# Designing a minibinder against a Clostridium butyricum phage protein

The target is a phage protein from Clostridium butyricum, possibly just one domain of it.

Target sequence: MNGFNEEVFIPEKIRSGANIPVKVSEVDLKAAESIKEMQPVYYNSTSKEFTIKSENGELYGFSAVASEVSEENISKTQIPVYLSGEFYKSSVKDVLANEEDVNALAILARKLGIFLE

Starting binder sequence: QKYYIDVFLFDIDDGGRLLFEVELELDYEVLDGDSFQDKKGDVRLFYVDKYRPDDKADPEIWMRRVIIKPQ

Folding the sequences together gives this model.
């Protein structure tokens, strides 16, 4: 057993099942963007940026963390993103804007191996 | 009953030398997981377990997040 260990145990009932393996990867979120856990992350192929903005972007995955970024920081913030798995629609709906449709998002997510149920 | 996750960190640049090993002792069955080392050198572990609030409850599927900080 080596060294210092700090465990952050954050139990979250966001998984609807375990038949699809979870996969997590980090992305560099666009500077000056804050994100909530389970908020969708998009890739804009024109600007080549990962962003919370859906316009001109493709759904990439869902954030595994909440993150606040500094307005003075010109650097992008590295965040973990769920790339596959089974999650509750309610966990995603709770962080969407009122005009956004979680069912439409579920259709896009299913094509990635992310199942909102 | 106890369940375990063992996490190993190896130094690829030093012939795969073991840098550290930690064992997590858990109360619930682990169904799945993924892990990686972030830019700060911390290991981030995401795992899914079969949580049961009490003996009579149906199991629930939970996501757990652990950050392991090497010294």
């Amino acid at each position: 057993m080596n060294g210092f260990n700090e465990e952050v145990f954050i139990p979250e009932k966001i998984r609807s099942g375990a038949n699809i393996p979870v996969k997590v990867s980090e992305v560099d979120l666009k500077a000056a963007e804050s994100i909530k856990e389970m908020q969708p992350v998009y890739y804009n192929s024109t600007s080549k940026e990962f962003t919370i903005k859906s316009e001109n972007g493709e759904l990439y995955g869902f954030s595994a963390v909440a993150s606040e970024v500094s307005e003075e920081n010109i650097s992008k913030t590295q965040i973990p993103v769920y790339l596959s798995g089974e999650f509750y629609k309610s966990s995603v709906k709770d962080v969407l804007a009122n005009e956004e449709d979680v069912n439409a998002l579920a259709i896009l997510a299913r094509k990635l191996g992310i199942f909102l149920e | 009953q106890k369940y375990y996750i063992d996490v190993f960190l190896f130094d690829i640049d030093d012939g795969g030398r073991l840098l550290f090993e930690v064992e997590l002792e858990l109360d619930y069955e682990v169904l799945d997981g993924d892990s990686f080392q972030d830019k700060k050198g911390d290991v981030r572990l995401f795992y899914v377990d079969k949580y049961r609030p009490d003996d009579k409850a149906d199991p629930e599927i939970w996501m757990r997040r652990v950050i392991i900080k090497p010294q």

All structures here are computed, so every effect on binding is a prediction rather than a measurement.

## K39H

What happens when histidine replaces the lysine at binder position 39, in a loop? Computed binding goes down relative to the template, the best design so far and at this point the starting binder. K39 forms a salt bridge with the target's D28 and rests against its Q78, whereas the mutant has no reliable pose. Histidine is shorter and mostly uncharged, so it probably cannot sustain that bridge. The template keeps K39.

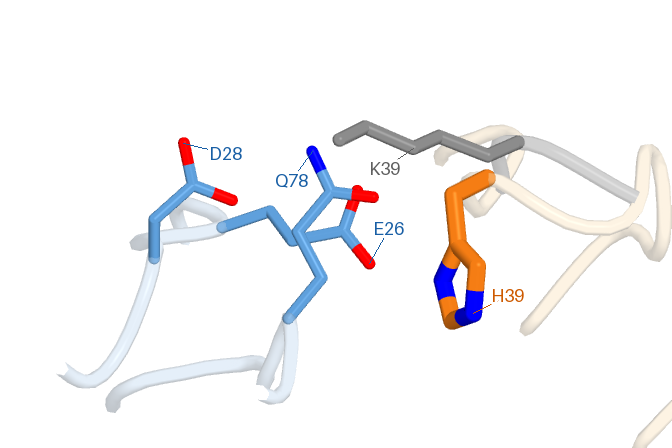
K39H near target residues E26, D28 and Q78, with the old side chain in gray, the new one in orange and the target's residues in blue. Only one of the repeated predictions is pictured each time, with dashes for its possible hydrogen bonds; the text goes by what most predictions agree on, which may be fewer bonds.

## F46A

How does alanine fare in place of F46, on the binder's fourth strand? Computed binding goes down sharply. The phenylalanine ring lies against the target's V24, A64 and P80, a nonpolar patch that a lone methyl group could hardly cover. Losing that cover may be why the model cannot place the mutant with confidence. F46 stays.

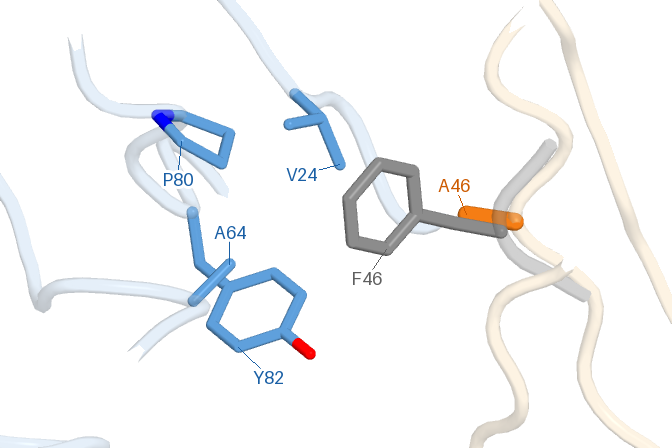
F46A overlaid on the template's pose, with target residues V24, A64, P80 and Y82.

## D38L

Does it matter if D38, on the binder's third strand, becomes leucine? It does: computed binding goes far down. The aspartate only grazes the target's E26, so its contacts do little to explain why the mutant lacks a dependable pose. Perhaps this spot needs a polar side chain. The mutation is dropped.

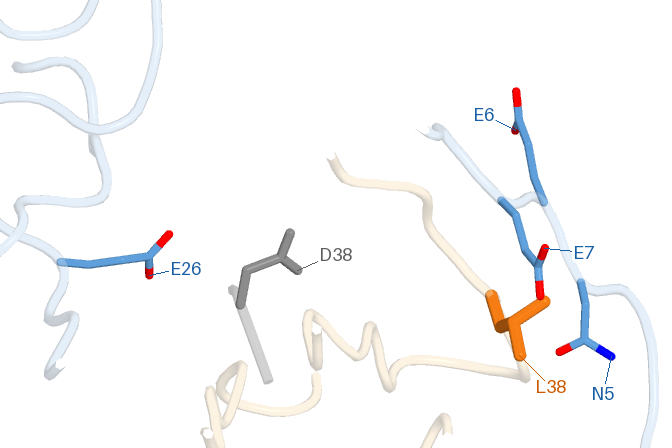
D38L overlaid on the template's pose, with target residues N5, E6, E7 and E26.

## E60R

What does reversing the charge at position 60, on the binder's fifth strand, do? It sends computed binding steeply down. E60 lies along the target's K13 and forms a salt bridge with it. Arginine would set one positive charge beside another, a likely reason that no convincing complex emerges. The template retains E60.

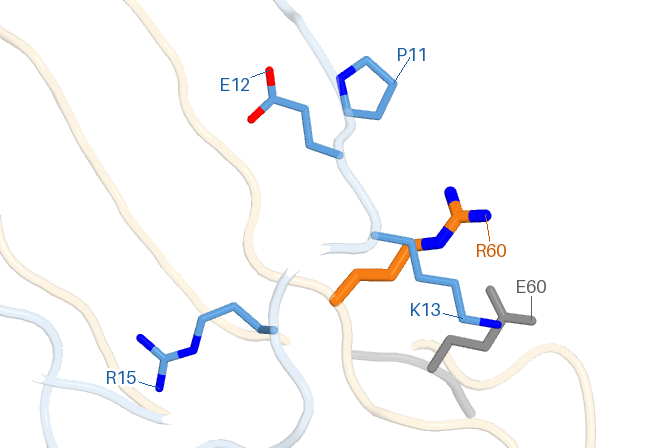
E60R overlaid on the template's pose, with target residues P11, E12, K13 and R15.

## K69L

What if leucine takes over from K69, late in the binder's fifth strand? Computed binding goes down. The lysine sits against the target's E6, while the mutant's placement is uncertain. With both E6 and E7 on this stretch of the target, a flexible, positive side chain plausibly suits it better than a nonpolar one. K69 remains.

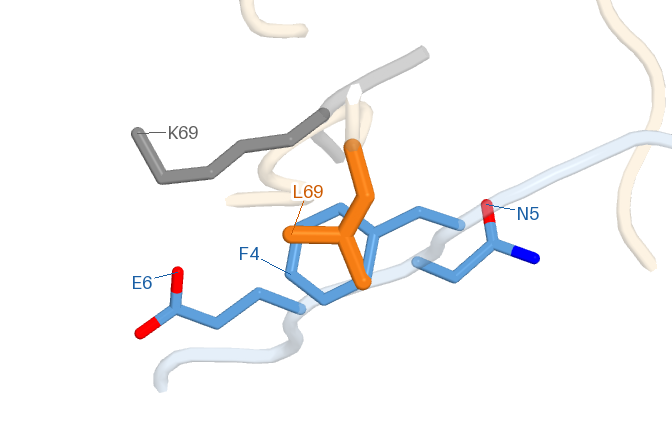
K69L overlaid on the template's pose, with target residues F4, N5 and E6.

## I68P

How does the same binder strand respond to proline at position 68? Computed binding goes down by a wide margin, and no trustworthy pose is found. I68 only brushes the target's N5 and E6, so the cause may lie in the backbone. Proline has no amide hydrogen to donate and fits poorly within a strand, which could distort this edge of the binder. I68 is kept.

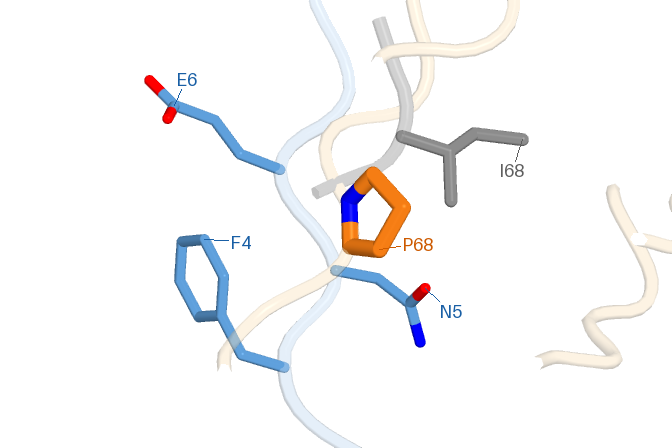
I68P overlaid on the template's pose, with target residues F4, N5 and E6.

## R64A

What comes of shortening R64, also on the binder's fifth strand, to alanine? Computed binding goes down heavily. The arginine leans on the target's F9 and P11, a reminder that a charged residue can also offer a long surface for packing. Alanine probably cannot reach across them, and the mutant settles into no clear position. The template is unchanged.

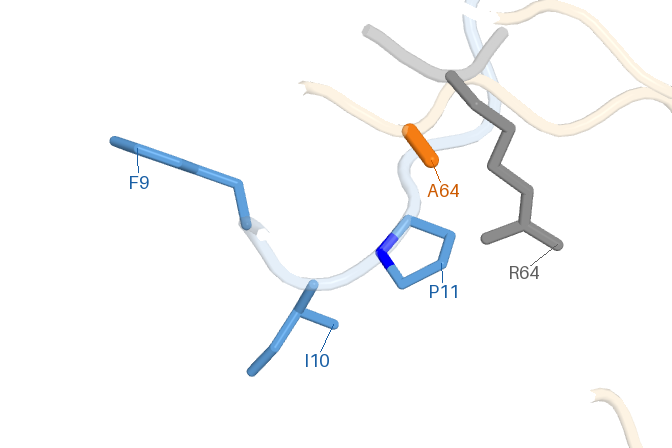
R64A with target residues F9, I10 and P11.

## D32E

Is glutamate interchangeable with D32 on the binder's third strand? Computed binding goes down with the swap. D32 nestles against the target's P21 and hydrogen-bonds to the backbone of its V22, but the mutant cannot be placed reliably. Since the charge is the same, the extra methylene is the likely problem, carrying the carboxylate past its partner. D32 stays.

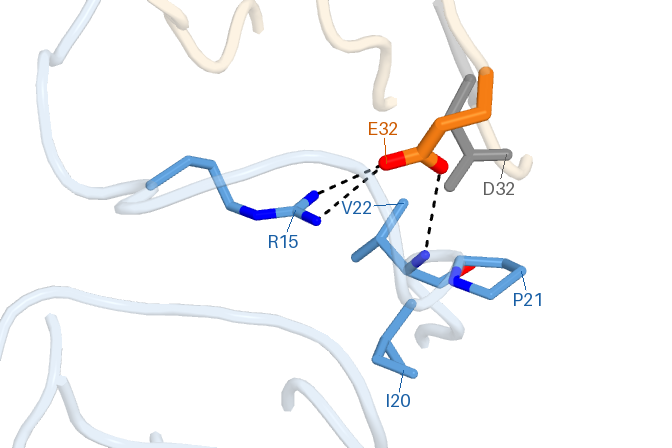
D32E with target residues R15, I20, P21 and V22.

## F20T

What follows when F20, on the binder's second strand, becomes threonine? Computed binding goes a long way down, leaving no credible pose. F20 has no lasting contact with the target, so the interface does not explain the result. The ring may instead support the binder's own fold. The template keeps it.

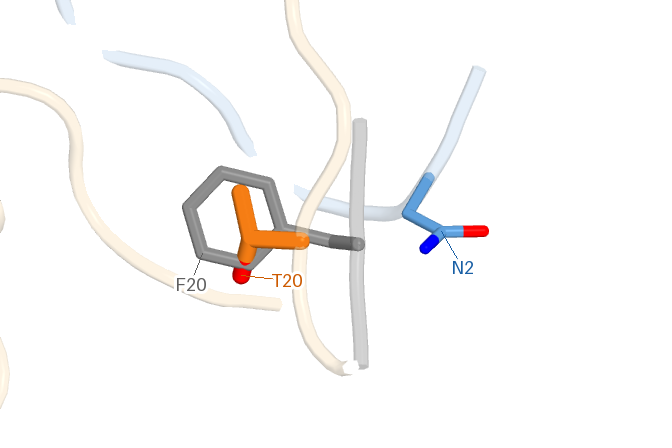
F20T overlaid on the template's pose, with target residue N2.

## D38H

How does histidine do at binder position 38? As with leucine, computed binding goes down sharply. The aspartate's faint contact with the target's E26 gives way to an unresolved pose. Histidine is polar, so polarity alone seems insufficient, and the ring may be too bulky or the wrong shape. The mutation is discarded.

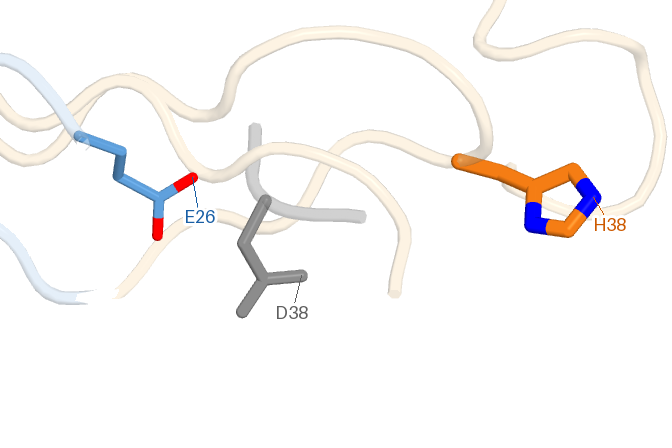
D38H overlaid on the template's pose, with target residue E26.

## D38N

And what of asparagine at the same binder position? Computed binding stays about level. N38 still skims the target's E26 and now Q78 too. Elsewhere, the binder's R44 settles against the target's P80, while binder R65 gains contact with target E12 and a hydrogen bond to the backbone of target I10, all without a net benefit.

Asparagine keeps aspartate's shape without its charge. Together, the three substitutions suggest that this position needs a small polar side chain, charged or not. The template continues with D38.

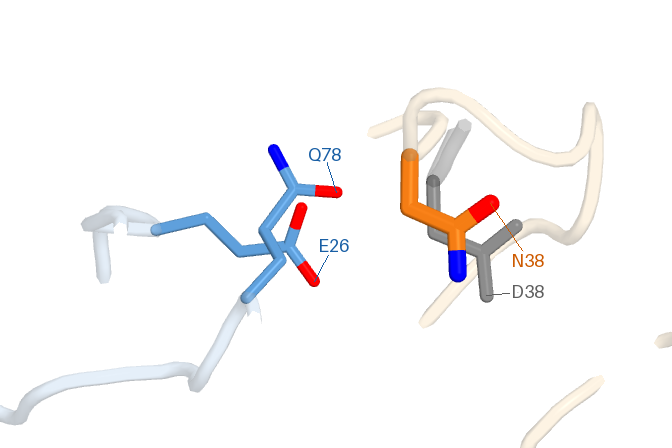
D38N with target residues E26 and Q78.

## Y47W

What is the effect of exchanging Y47, on the binder's fourth strand, for tryptophan? Computed binding goes down steeply. The tyrosine makes only glancing contact with the target's F9, and the model is unsure where the mutant sits. So slight a contact explains little, though the larger ring may crowd its neighbours. Y47 is retained.

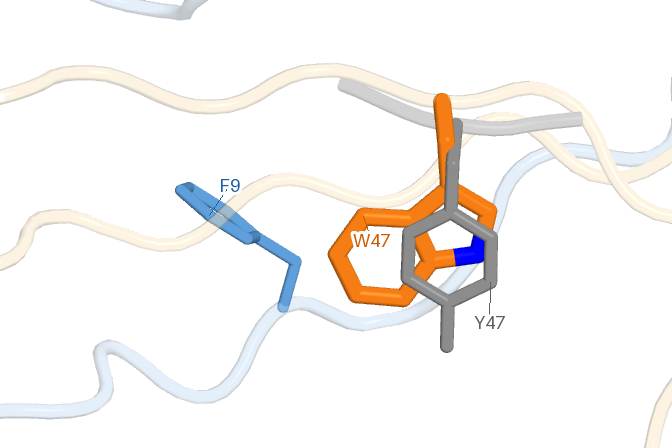
Y47W with target residue F9.

## V48T

What happens if threonine replaces V48, the next residue along that binder strand? Computed binding goes up substantially. Valine simply rests against the target's R15, whereas threonine hydrogen-bonds to it. The binder's D32 also gains a salt bridge with R15, and the binder's V22 comes against the target's F4.

Threonine keeps valine's branched shape but trades a methyl for a hydroxyl. That plausibly gives the arginine a better partner and holds it where D32 can reach it. This mutant becomes the template.

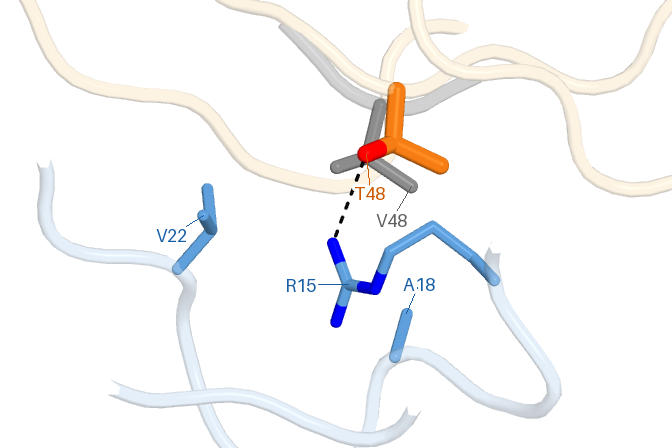
V48T with target residues R15, A18 and V22.

## G33Y

How does a tyrosine in place of G33, on the binder's third strand, compare? Computed binding is essentially unchanged. Both residues make only marginal contact with the target's V22, suggesting that the ring finds room but nothing useful to grip. The template stays as it is, with V48T alone.

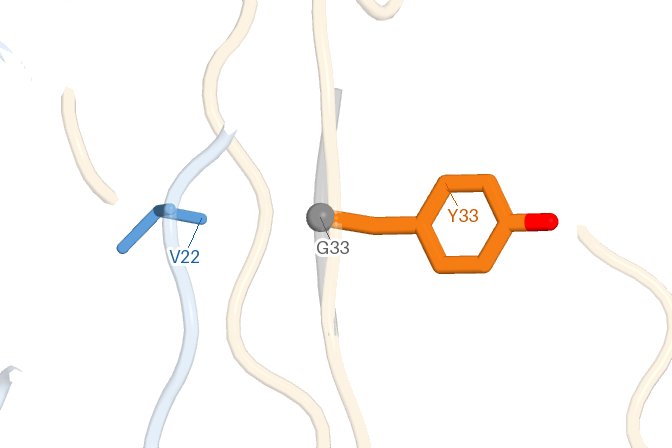
G33Y with target residue V22.

## R44Q

What does glutamine do in place of R44, on the binder's fourth strand? Computed binding goes up. Old and new side chains both sit at the fringe of the target's E26 and P80, so their own contacts do not account for the gain. The binder's K39 acquires a backbone hydrogen bond to target E26, while binder R65 loses its salt bridge with target E37 and its hydrogen bond to the backbone of target A64.

A shorter, neutral side chain may let the loop holding K39 settle closer. R44Q joins V48T in the template.

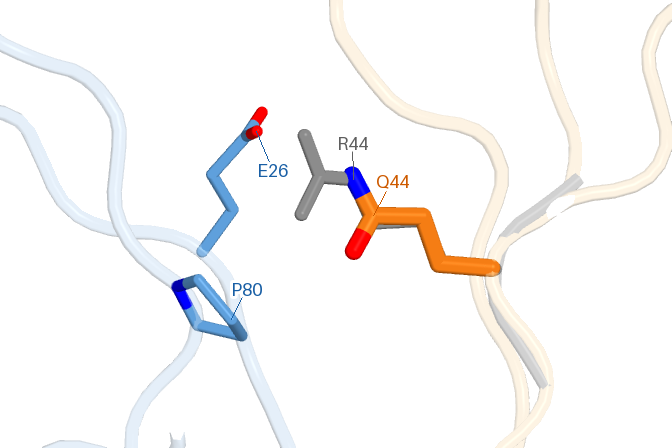
R44Q with target residues E26 and P80.

## W62R

How does arginine compare with W62 on the binder's fifth strand? Computed binding goes down. The tryptophan spreads over the target's P11, E12 and K13, but arginine holds no stable contact. The binder's M63 loses its backbone pairing with target E12 and its contact with target I14, touching target P11 instead, and binder R64 slips from P11 to target I10.

The broad, flat ring seems to anchor this stretch in a way that a flexible side chain cannot. W62 stays.

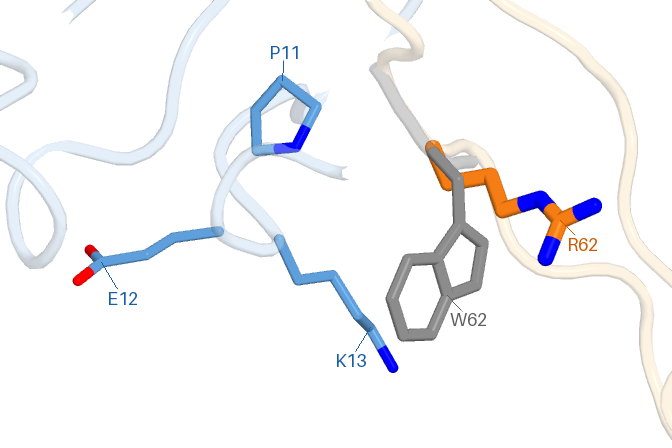
W62R with target residues P11, E12 and K13.

## K69I

What happens with isoleucine at binder position 69? Computed binding goes far down. In the current template, K69 lies against the target's N5, pairs with its backbone and forms a salt bridge with target E7. In the mutant the pose shifts, and I69 pairs with the backbone of target G3 and touches G3 and F4.

The binder's I61 gains contacts with the target's I14, V22 and Y82, but binder residues L31, D32 and F46 lose theirs with the target's A18, V22 and Y82, respectively. Since leucine also fares worse here, the lysine's charge may help keep the strands aligned. The template keeps K69.

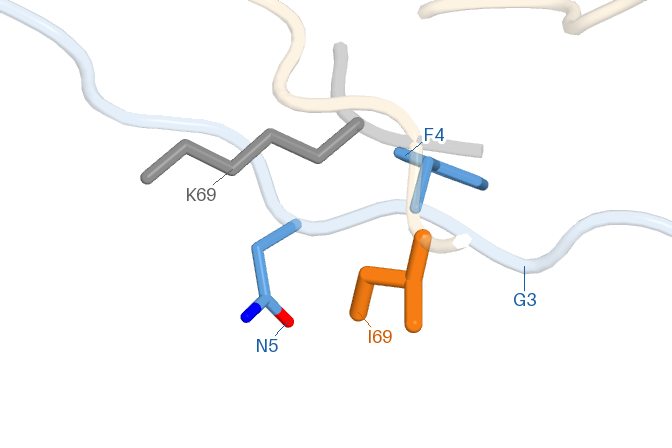
K69I with the template laid onto the mutant's pose, showing target residues G3, F4 and N5.

## The resulting design and what the target asks of a binder

The best design carries R44Q+V48T. Its computed binding is far above that of the starting binder, and its interface is modelled with confidence.

Final binder sequence: QKYYIDVFLFDIDDGGRLLFEVELELDYEVLDGDSFQDKKGDVQLFYTDKYRPDDKADPEIWMRRVIIKPQ

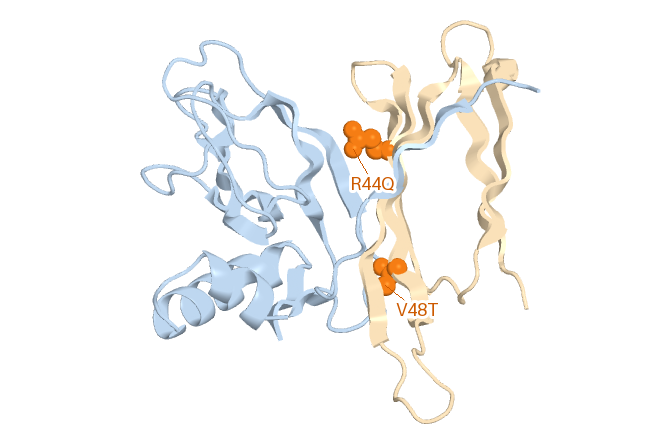
The whole final complex, with the target in pale blue, the binder in pale orange and the side chains that differ from the start as orange spheres.

The predictions favor a binder that extends a strand along the target's N-terminal segment. Binder residues M63, R65, I67, K69 and Q71 pair backbone to backbone with the target's E12, F9, E7, N5 and G3, respectively. Large side chains supply the packing: binder W62 and R64 around target P11, and binder F46 on the patch formed by target V24, A64, P80 and Y82.

They also favor well-matched polar partners. The target's R15 is best served by a threonine at binder position 48 together with the short aspartate at 32. The binder's K39, E60 and K69 meet opposite charges at the target's D28, K13 and E7. At the margins, binder position 44 does better with glutamine than arginine, and 38 suits a small polar residue.

The changes to avoid, according to the predictions, are removing or reversing those paired charges, lengthening binder D32, giving up the large packing side chains and putting proline in the pairing strand. Binder positions with little or no target contact also deserve care: 33 accepts tyrosine, but the substitutions tried at 20 and 47 send computed binding sharply down.